Designing a nanobody against a FabA-like domain

A surface of β-strands and loops, with charged side chains beside small nonpolar ones, poses a chemical problem: a binder must cover the nonpolar parts without leaving buried charges unpaired. Here the surface belongs to a FabA-like domain protein from Bacteroidales, and the binder is a nanobody. The structures and binding effects, however plausible, are predictions rather than measurements.

Target: MWLKDKYYKVLARHVSEGCTVFRIALLPDCEVYRGHFPGKPVCPGAFNIQMVKECAMEVSGKALCIRTIKQCRLTAVVSPCTCAELDVAVSLSPVEDGLEVRARVADGEQVYMEYKGLMTVV

Starting nanobody: QVQLVESGGGLVQPGGSLRLSCAASRSIRNFYLAGWYRQAPGKERESVASHYLSGRTKYADSVKGRFTISRDNAKNTVYLQMNSLKPEDTAVYYCTTGRNAFAPLSWGQGTQVTVSS

In silico complex, binder last:
């Protein structure tokens, strides 16, 4: 896990019908904010994609590699200064060559990222 | 599929209270979300209250401190306790559930709440 406990911290995990939801805290002291952006921390989309992969690895119990990103919609800007906690919902479906992963990064009705893609076992 | 039936609506004076109930046709114990929306005449439907599987709740600013959402998983029922009611709370109230974070919301038929001044 590259970002766990550096960029985000897992506060709780809940299993619903057809998905797992991680409640996470964004860590405002993460070094990425020195460059993205000085004085104005903004969560990078690439870091949120990596966070989704790490949550998928927690759910599956497997090391995963992103093979294809079918959809990644950044629907709003998120910052640790404006949103301290997020839900990362992850749904995994077995497919011929790995796992189809759907994910949603949100806080209540405010959606920040929608993701769909293929990950393979490393 | 879940079917949702609301009850408990009616006419109430300003400052009064009502408790709405939403009976689900099956277990909603592991549903990601249960919630209430409302729609006043000529207005867009709006989220009023949400209760997540985690136990976390969210409320529209206009109802914070006055409304409380809860679930009773043993009874497969979602409640909305509405206190200190105002004329602007007059609307049809809809119960909703989301089986998971990706599925469309399921909706009840609605119950009318009227707060007369």
């Amino acid at each position: 896990m590259w970002l766990k406990d550096k960029y985000y911290k897992v506060l709780a995990r809940h299993v619903s019908e057809g998905c797992t939801v991680f409640r996470i805290a964004l860590l405002p002291d993460c070094e990425v904010y020195r460059g993205h952006f000085p004085g104005k921390p903004v969560c990078p989309g690439a870091f949120n994609i990596q966070m989704v992969k790490e949550c998928a690895m927690e759910v599956s119990g497997k090391a995963l590699c992103i093979r294809t990103i079918k959809q990644c919609r950044l629907t709003a800007v998120v910052s640790p200064c404006t949103c301290a906690e997020l839900d990362v919902a992850v749904s995994l479906s077995p497919v011929e060559d790995g796992l189809e992963v759907r994910a949603r990064v949100a806080d209540g009705e405010q959606v920040y990222m929608e993701y769909k893609g293929l990950m393979t076992v490393v | 599929q879940v079917q949702l039936v609301e009850s408990g609506g009616g006419l109430v004076q300003p400052g009064g209270s009502l408790r709405l109930s939403c009976a689900a046709s099956r277990s909603i114990r592991n549903f990601y979300l249960a919630g209430w929306y409302r729609q006043a005449p000529g207005k867009e439907r709006e989220s009023v209250a949400s209760h997540y599987l985690s136990g976390r709740t969210k409320y529209a600013d206009s109802v914070k401190g006055r409304f409380t959402i809860s679930r009773d998983n043993a009874k497969n029922t979602v409640y909305l306790q509405m206190n200190s009611l105002k004329p602007e709370d007059t609307a049809v109230y809809y119960c909703t559930t989301g089986r998971n974070a990706f599925a469309p919301l399921s909706w009840g038929q609605g119950t009318q709440v009227t707060v007369s001044s």

Numbering is sequential along each chain. Initially, the binder's CDR1 loop lies near target Glu17, CDR2 reaches target His14 and Asp107, and CDR3 rests on the strands. Each mutant is built from, and compared with, the best design so far.

1. Problem: Can Arg26Ser with Asn30Tyr, both in CDR1, be regarded as beneficial for engaging the target? Solution: No, the pair is predicted to be inconsequential. Ser26 gives up a salt bridge to target Glu17, while Tyr30 gains a backbone hydrogen bond to that residue, possibly compensating. The starting design stays.

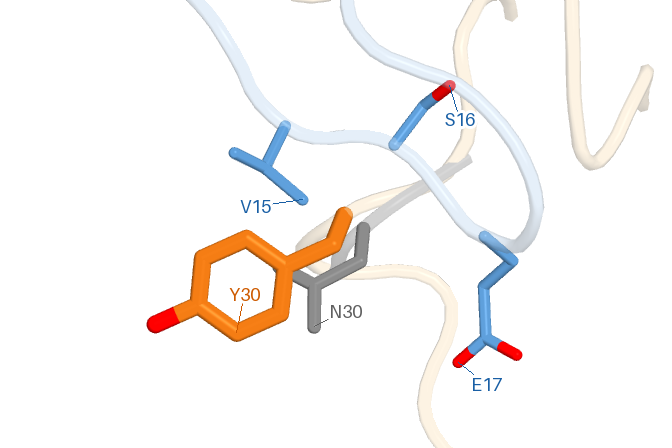
Asn30Tyr beside target Val15, Ser16 and Glu17, with the old side chain gray, the new one orange and the target's residues blue. The close-ups each come from a single predicted structure, whose polar contacts are dashed; some don't hold up in repeat predictions, and the text doesn't count them.

2. Problem: Do Arg99Phe and Phe102Tyr in CDR3 impair binding? Solution: Yes, predicted binding is severely impaired, with no reliable placement on the target. Arg99 lay against target Glu17, and Phe102 covered target Cys19, Ala89, Val90, Ser91, Arg102, Ala103 and Arg104. An added hydroxyl may suit that patch poorly, but either mutation could be responsible.

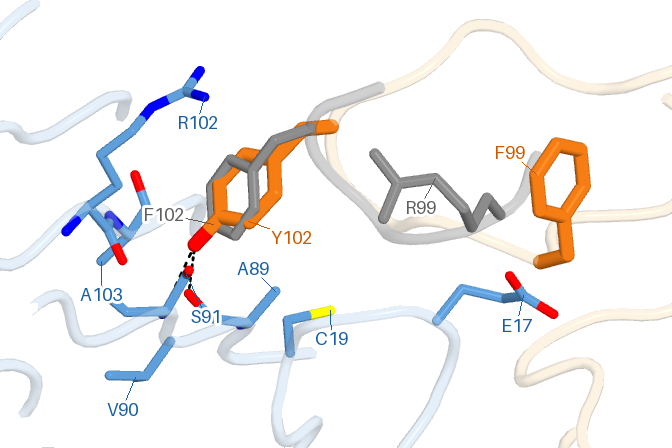
Phe102Tyr and Arg99Phe near target Glu17, Cys19, Ala89 and Arg102.

3. Problem: Is the interaction likely to be reinforced by Lys58Tyr in CDR2 with Phe102Asp? Solution: No, it is predicted to be greatly undermined, and the binding position becomes uncertain. Tyrosine cannot replace Lys58's salt bridge to target Asp107, and aspartate would be costly to bury where the ring sat.

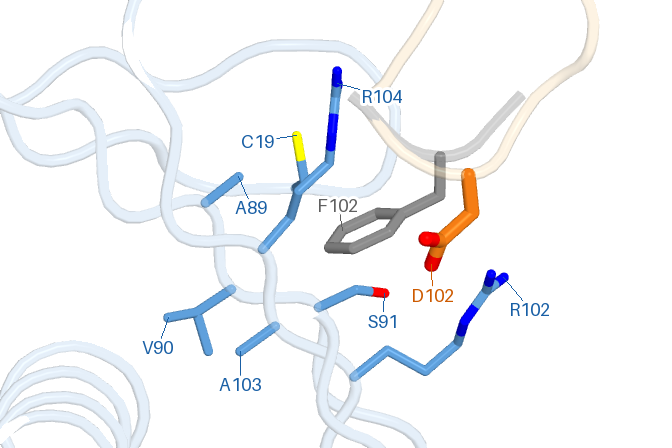
Phe102Asp, overlaid on the earlier design's pose, with target Cys19, Ala89 and Arg104.

4. Problem: Which direction does affinity move with Phe31Leu in CDR1 and Phe102Ala? Solution: Sharply downward in the prediction, which finds no dependable complex. Phe31 rested against target Glu17. Both side chains shrink, and alanine probably leaves most of the strand patch uncovered.

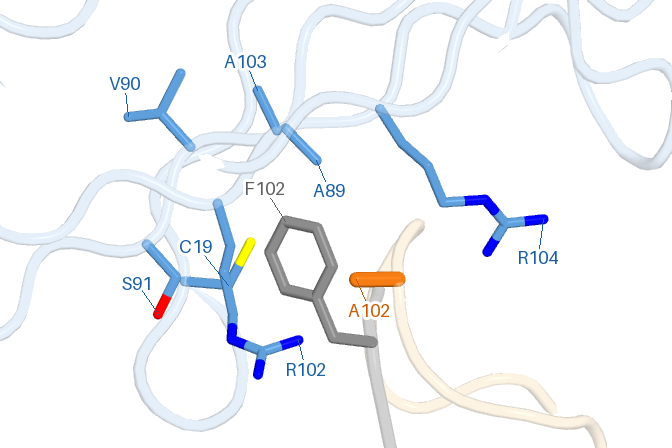
Phe102Ala with target Cys19, Ala89, Ser91 and Ala103.

5. Problem: How would binding shift with Ser54Thr in CDR2 and Leu105Lys in CDR3? Solution: It is predicted to strengthen. Thr54 keeps the contact with target His14 and adds a methyl group. Leu105 had no lasting contact, whereas Lys105 brings a complementary charge just within reach of target Glu109. Binder Tyr52 also gains a hydrogen bond to that glutamate's backbone. Both mutations are carried forward.

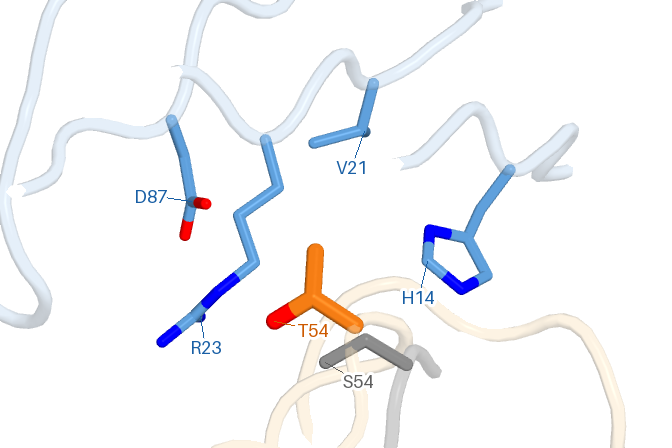
Ser54Thr with target His14, Val21, Arg23 and Asp87.

6. Problem: Are Arg29Ser and Asn30Ser in CDR1 beneficial? Solution: No, they appear inconsequential for predicted binding and are not kept. Position 29 makes no lasting contact either way, and serine at 30, like asparagine, only grazes target Val15, Ser16 and Glu17.

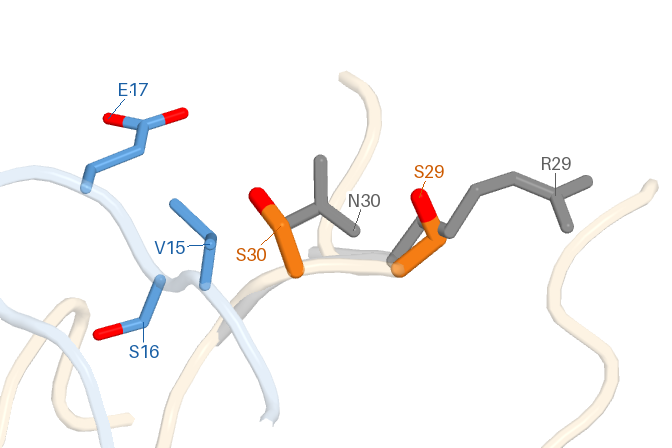
Asn30Ser and Arg29Ser with target Val15, Ser16 and Glu17.

7. Problem: Do Leu53Asn in CDR2 and Arg99Asn impair binding? Solution: Yes, modelled binding is impaired. Leu53 nestled against target His14 and Ser16, which polar Asn53 merely brushes. Asn99 gains packing and a backbone hydrogen bond with target Glu17, and other polar contacts appear, but these seem not to repay the lost nonpolar contact.

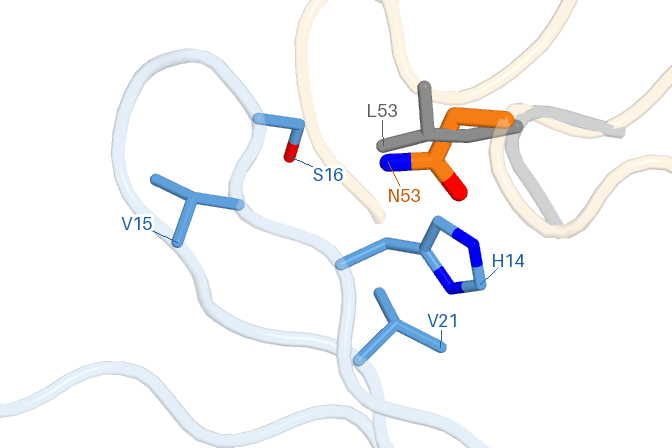
Leu53Asn with target His14, Val15, Ser16 and Val21.

8. Problem: Is the interaction likely to be reinforced by Leu53Ser with Asn100Leu in CDR3? Solution: No, it is expected to be badly undermined, with no trustworthy binding position. Asn100 touched target Cys19 and hydrogen-bonded to the backbone of target Glu17, a bond leucine's side chain cannot make. Ser53 also removes nonpolar bulk, so both may contribute.

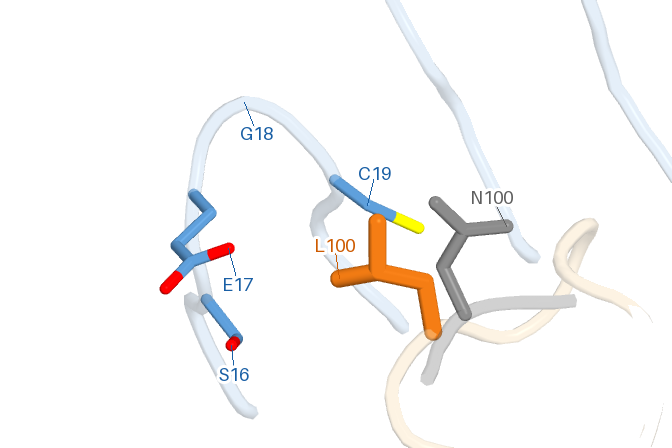
Asn100Leu with target Ser16, Glu17, Gly18 and Cys19.

9. Problem: Which way does affinity move with Leu53Ile, Arg56Ser in CDR2, and Arg99Leu? Solution: Upward, as computed. Ile53 adds packing against target Val21 and a backbone hydrogen bond to target His14. Leu99 settles against target Glu17, which arginine had only skimmed in the best design so far. Ser56 surrenders a salt bridge to target Asp107 but removes a positive charge near target Arg23, and Tyr52 loses its hydrogen bond. Closer nonpolar fit plausibly outweighs the losses, and all three mutations are kept.

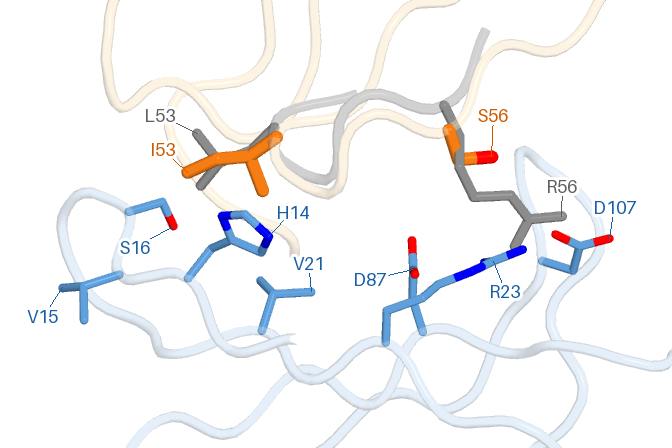
Leu53Ile and Arg56Ser with target His14, Val21, Arg23 and Asp107.

10. Problem: How would binding shift with Ile53Pro, Thr54Ala and Phe102Leu? Solution: It is predicted to weaken. Pro53 keeps only target His14, losing the hydrogen bond, and Ala54 barely reaches target Arg23. Leu102 retains most of the ring's contacts, missing target Val90. Several new hydrogen bonds apparently cannot offset the thinner packing.

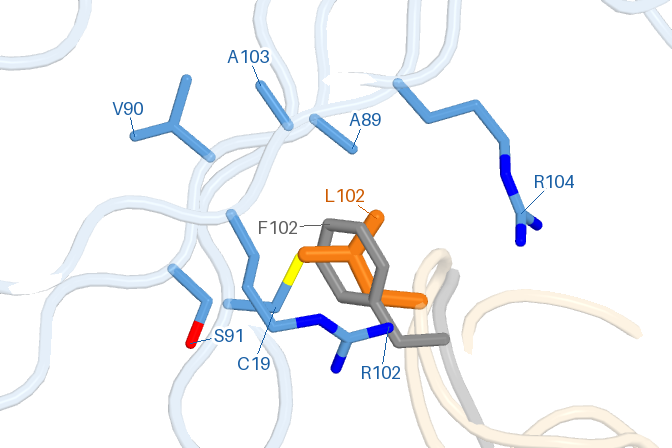
Phe102Leu with target Cys19, Ala89, Val90 and Arg102.

11. Problem: Can Phe102Gln with Lys105Asn be regarded as beneficial? Solution: No, the pair is predicted to be highly detrimental, leaving no convincing complex. Glutamine offers the strand patch a polar amide instead of a ring, probably a greater loss than Lys105's faint contact with target Glu109.

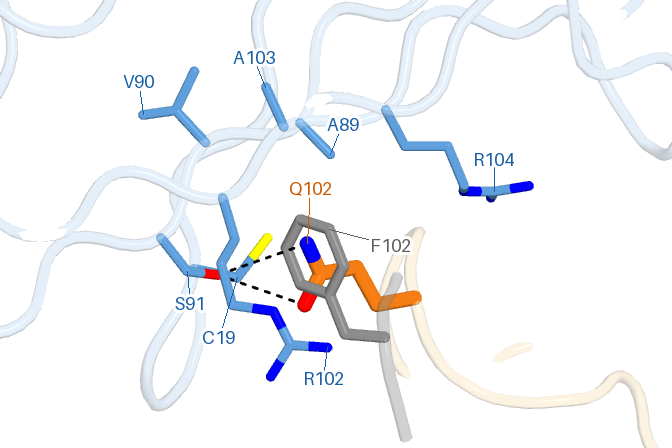
Phe102Gln with target Cys19, Ala89, Ser91 and Arg104.

12. Problem: Do Leu33Met in CDR1 and Gly98Gln in CDR3 impair binding? Solution: No, they improve predicted binding. Neither position held a lasting contact, and now Met33 brushes target Glu109 and Gln98 target Arg104. The benefit may be indirect: binder Lys105 forms a salt bridge and Tyr52 a hydrogen bond with target Glu109, while Asn100 packs against target Glu17. Both mutations are carried forward.

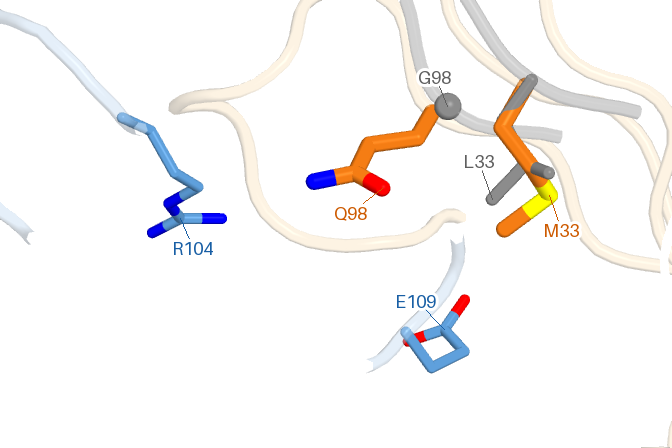
Leu33Met and Gly98Gln with target Arg104 and Glu109.

13. Problem: Is the interaction likely to be reinforced by Asn30Gly with Pro104Asp in CDR3? Solution: No, the prediction leaves it about as is, and neither is kept. Gly30 still skims target Val15 through Glu17, and binder position 104 has no steady partner before or after.

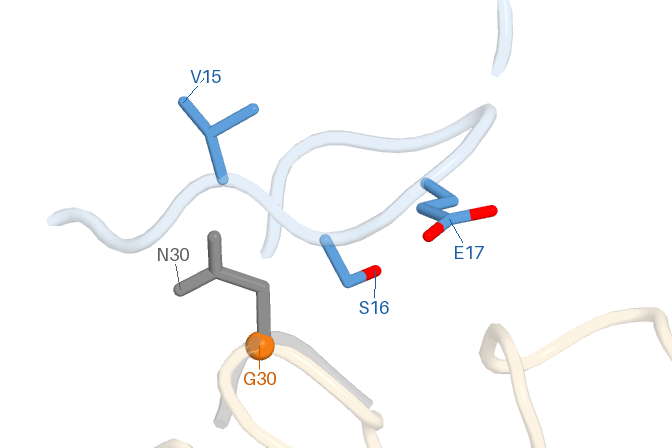
Asn30Gly with target Val15, Ser16 and Glu17.

14. Problem: Which direction does affinity move with Thr54Ser and Phe102Ile? Solution: Downward, by prediction. Thr54 lay against target His14 and Arg23, but serine only grazes the histidine. Ile102 reaches just target Cys19, Arg102 and Ala103, suggesting that a branched chain covers this patch less well than a flat ring.

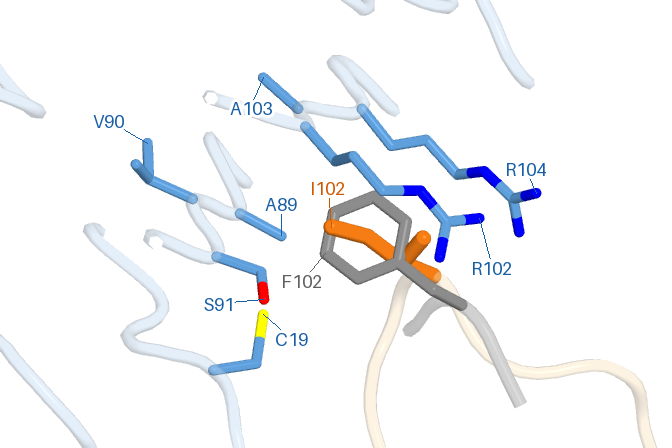
Phe102Ile with target Cys19, Ala89, Arg102 and Ala103.

15. Problem: How would binding shift with Tyr52Phe in CDR2, Thr54Ile and Leu99Ile? Solution: Predicted binding would hardly shift, so the best design so far stands. Phe52 loses the hydrogen bond to target Glu109, and Ile99 still touches target Glu17. Ile54 spreads onto target Ala12, Arg13, Val21 and Phe22, but binder Ile53 loses target Ser16 and Val21. Gains and losses may cancel.

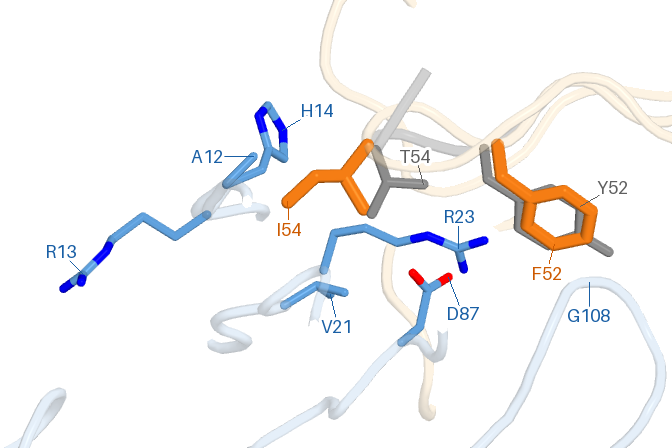
Thr54Ile and Tyr52Phe with target Ala12, His14, Val21 and Gly108.

16. Problem: Are Arg26Gly, Leu99Ser and Phe102Tyr beneficial? Solution: No, together they are predicted to be detrimental. Gly26 loses the salt bridge to target Glu17, although Ser99 bonds to that residue's backbone. Tyr102 hydrogen-bonds to the target backbone but no longer packs against target Cys19 or Ala89 through Ser91, which looks a poor exchange.

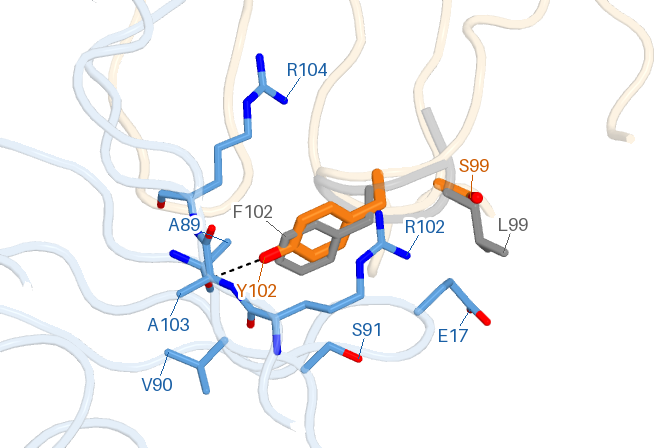
Phe102Tyr and Leu99Ser with target Glu17, Ala89, Arg102 and Arg104.

17. Problem: Do Ser56Asp and Gln98Tyr impair binding? Solution: Yes, computed binding is impaired. Asp56 gains a salt bridge to target Arg23 but sits close to the like charge of target Asp107. Tyr98 loses the light touch on target Arg104, and binder Leu99 and Asn100 lose some packing. Repulsion, a shifted CDR3 or both could be responsible.

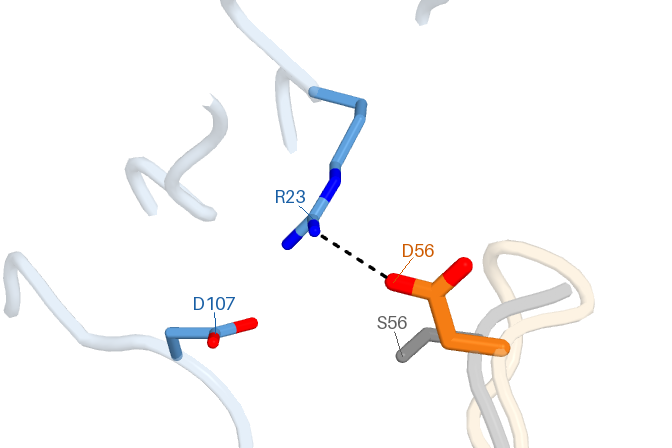
Ser56Asp with target Arg23 and Asp107.

The best design overall is mutant 12, which combines Leu33Met, Leu53Ile, Ser54Thr, Arg56Ser, Gly98Gln, Arg99Leu and Leu105Lys. It is predicted to bind far better than the start, with a confidently modelled interface.

Final nanobody: QVQLVESGGGLVQPGGSLRLSCAASRSIRNFYMAGWYRQAPGKERESVASHYITGSTKYADSVKGRFTISRDNAKNTVYLQMNSLKPEDTAVYYCTTQLNAFAPKSWGQGTQVTVSS

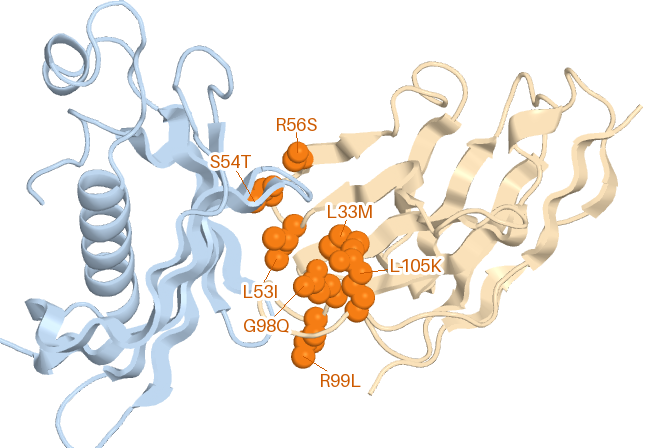
The final complex, with the target pale blue, the binder pale orange and side chains that differ from the start as orange spheres.

What does this target want? Since mutations always came in groups, individual roles remain inferences. The predictions favor phenylalanine at binder position 102, spanning the strand patch around target Ala89 and Ala103; every mutant replacing it fares worse. They also favor isoleucine at 53 and threonine or isoleucine at 54 beside target His14, leucine or isoleucine at 99 against target Glu17, and Asn100 bonded to that glutamate's backbone.

Around this core, the favored design pairs binder Lys58 with target Asp107, Lys105 and Tyr52 with target Glu109, and Arg26 with target Glu17, though that last bridge may be dispensable. Small, neutral serine seems to suit position 56, between opposite target charges, while positions 29, 30 and 104 appear tolerant. The predictions argue against polar residues at 53, a negative charge at 56, and small or polar residues at 102, even when new hydrogen bonds or salt bridges result.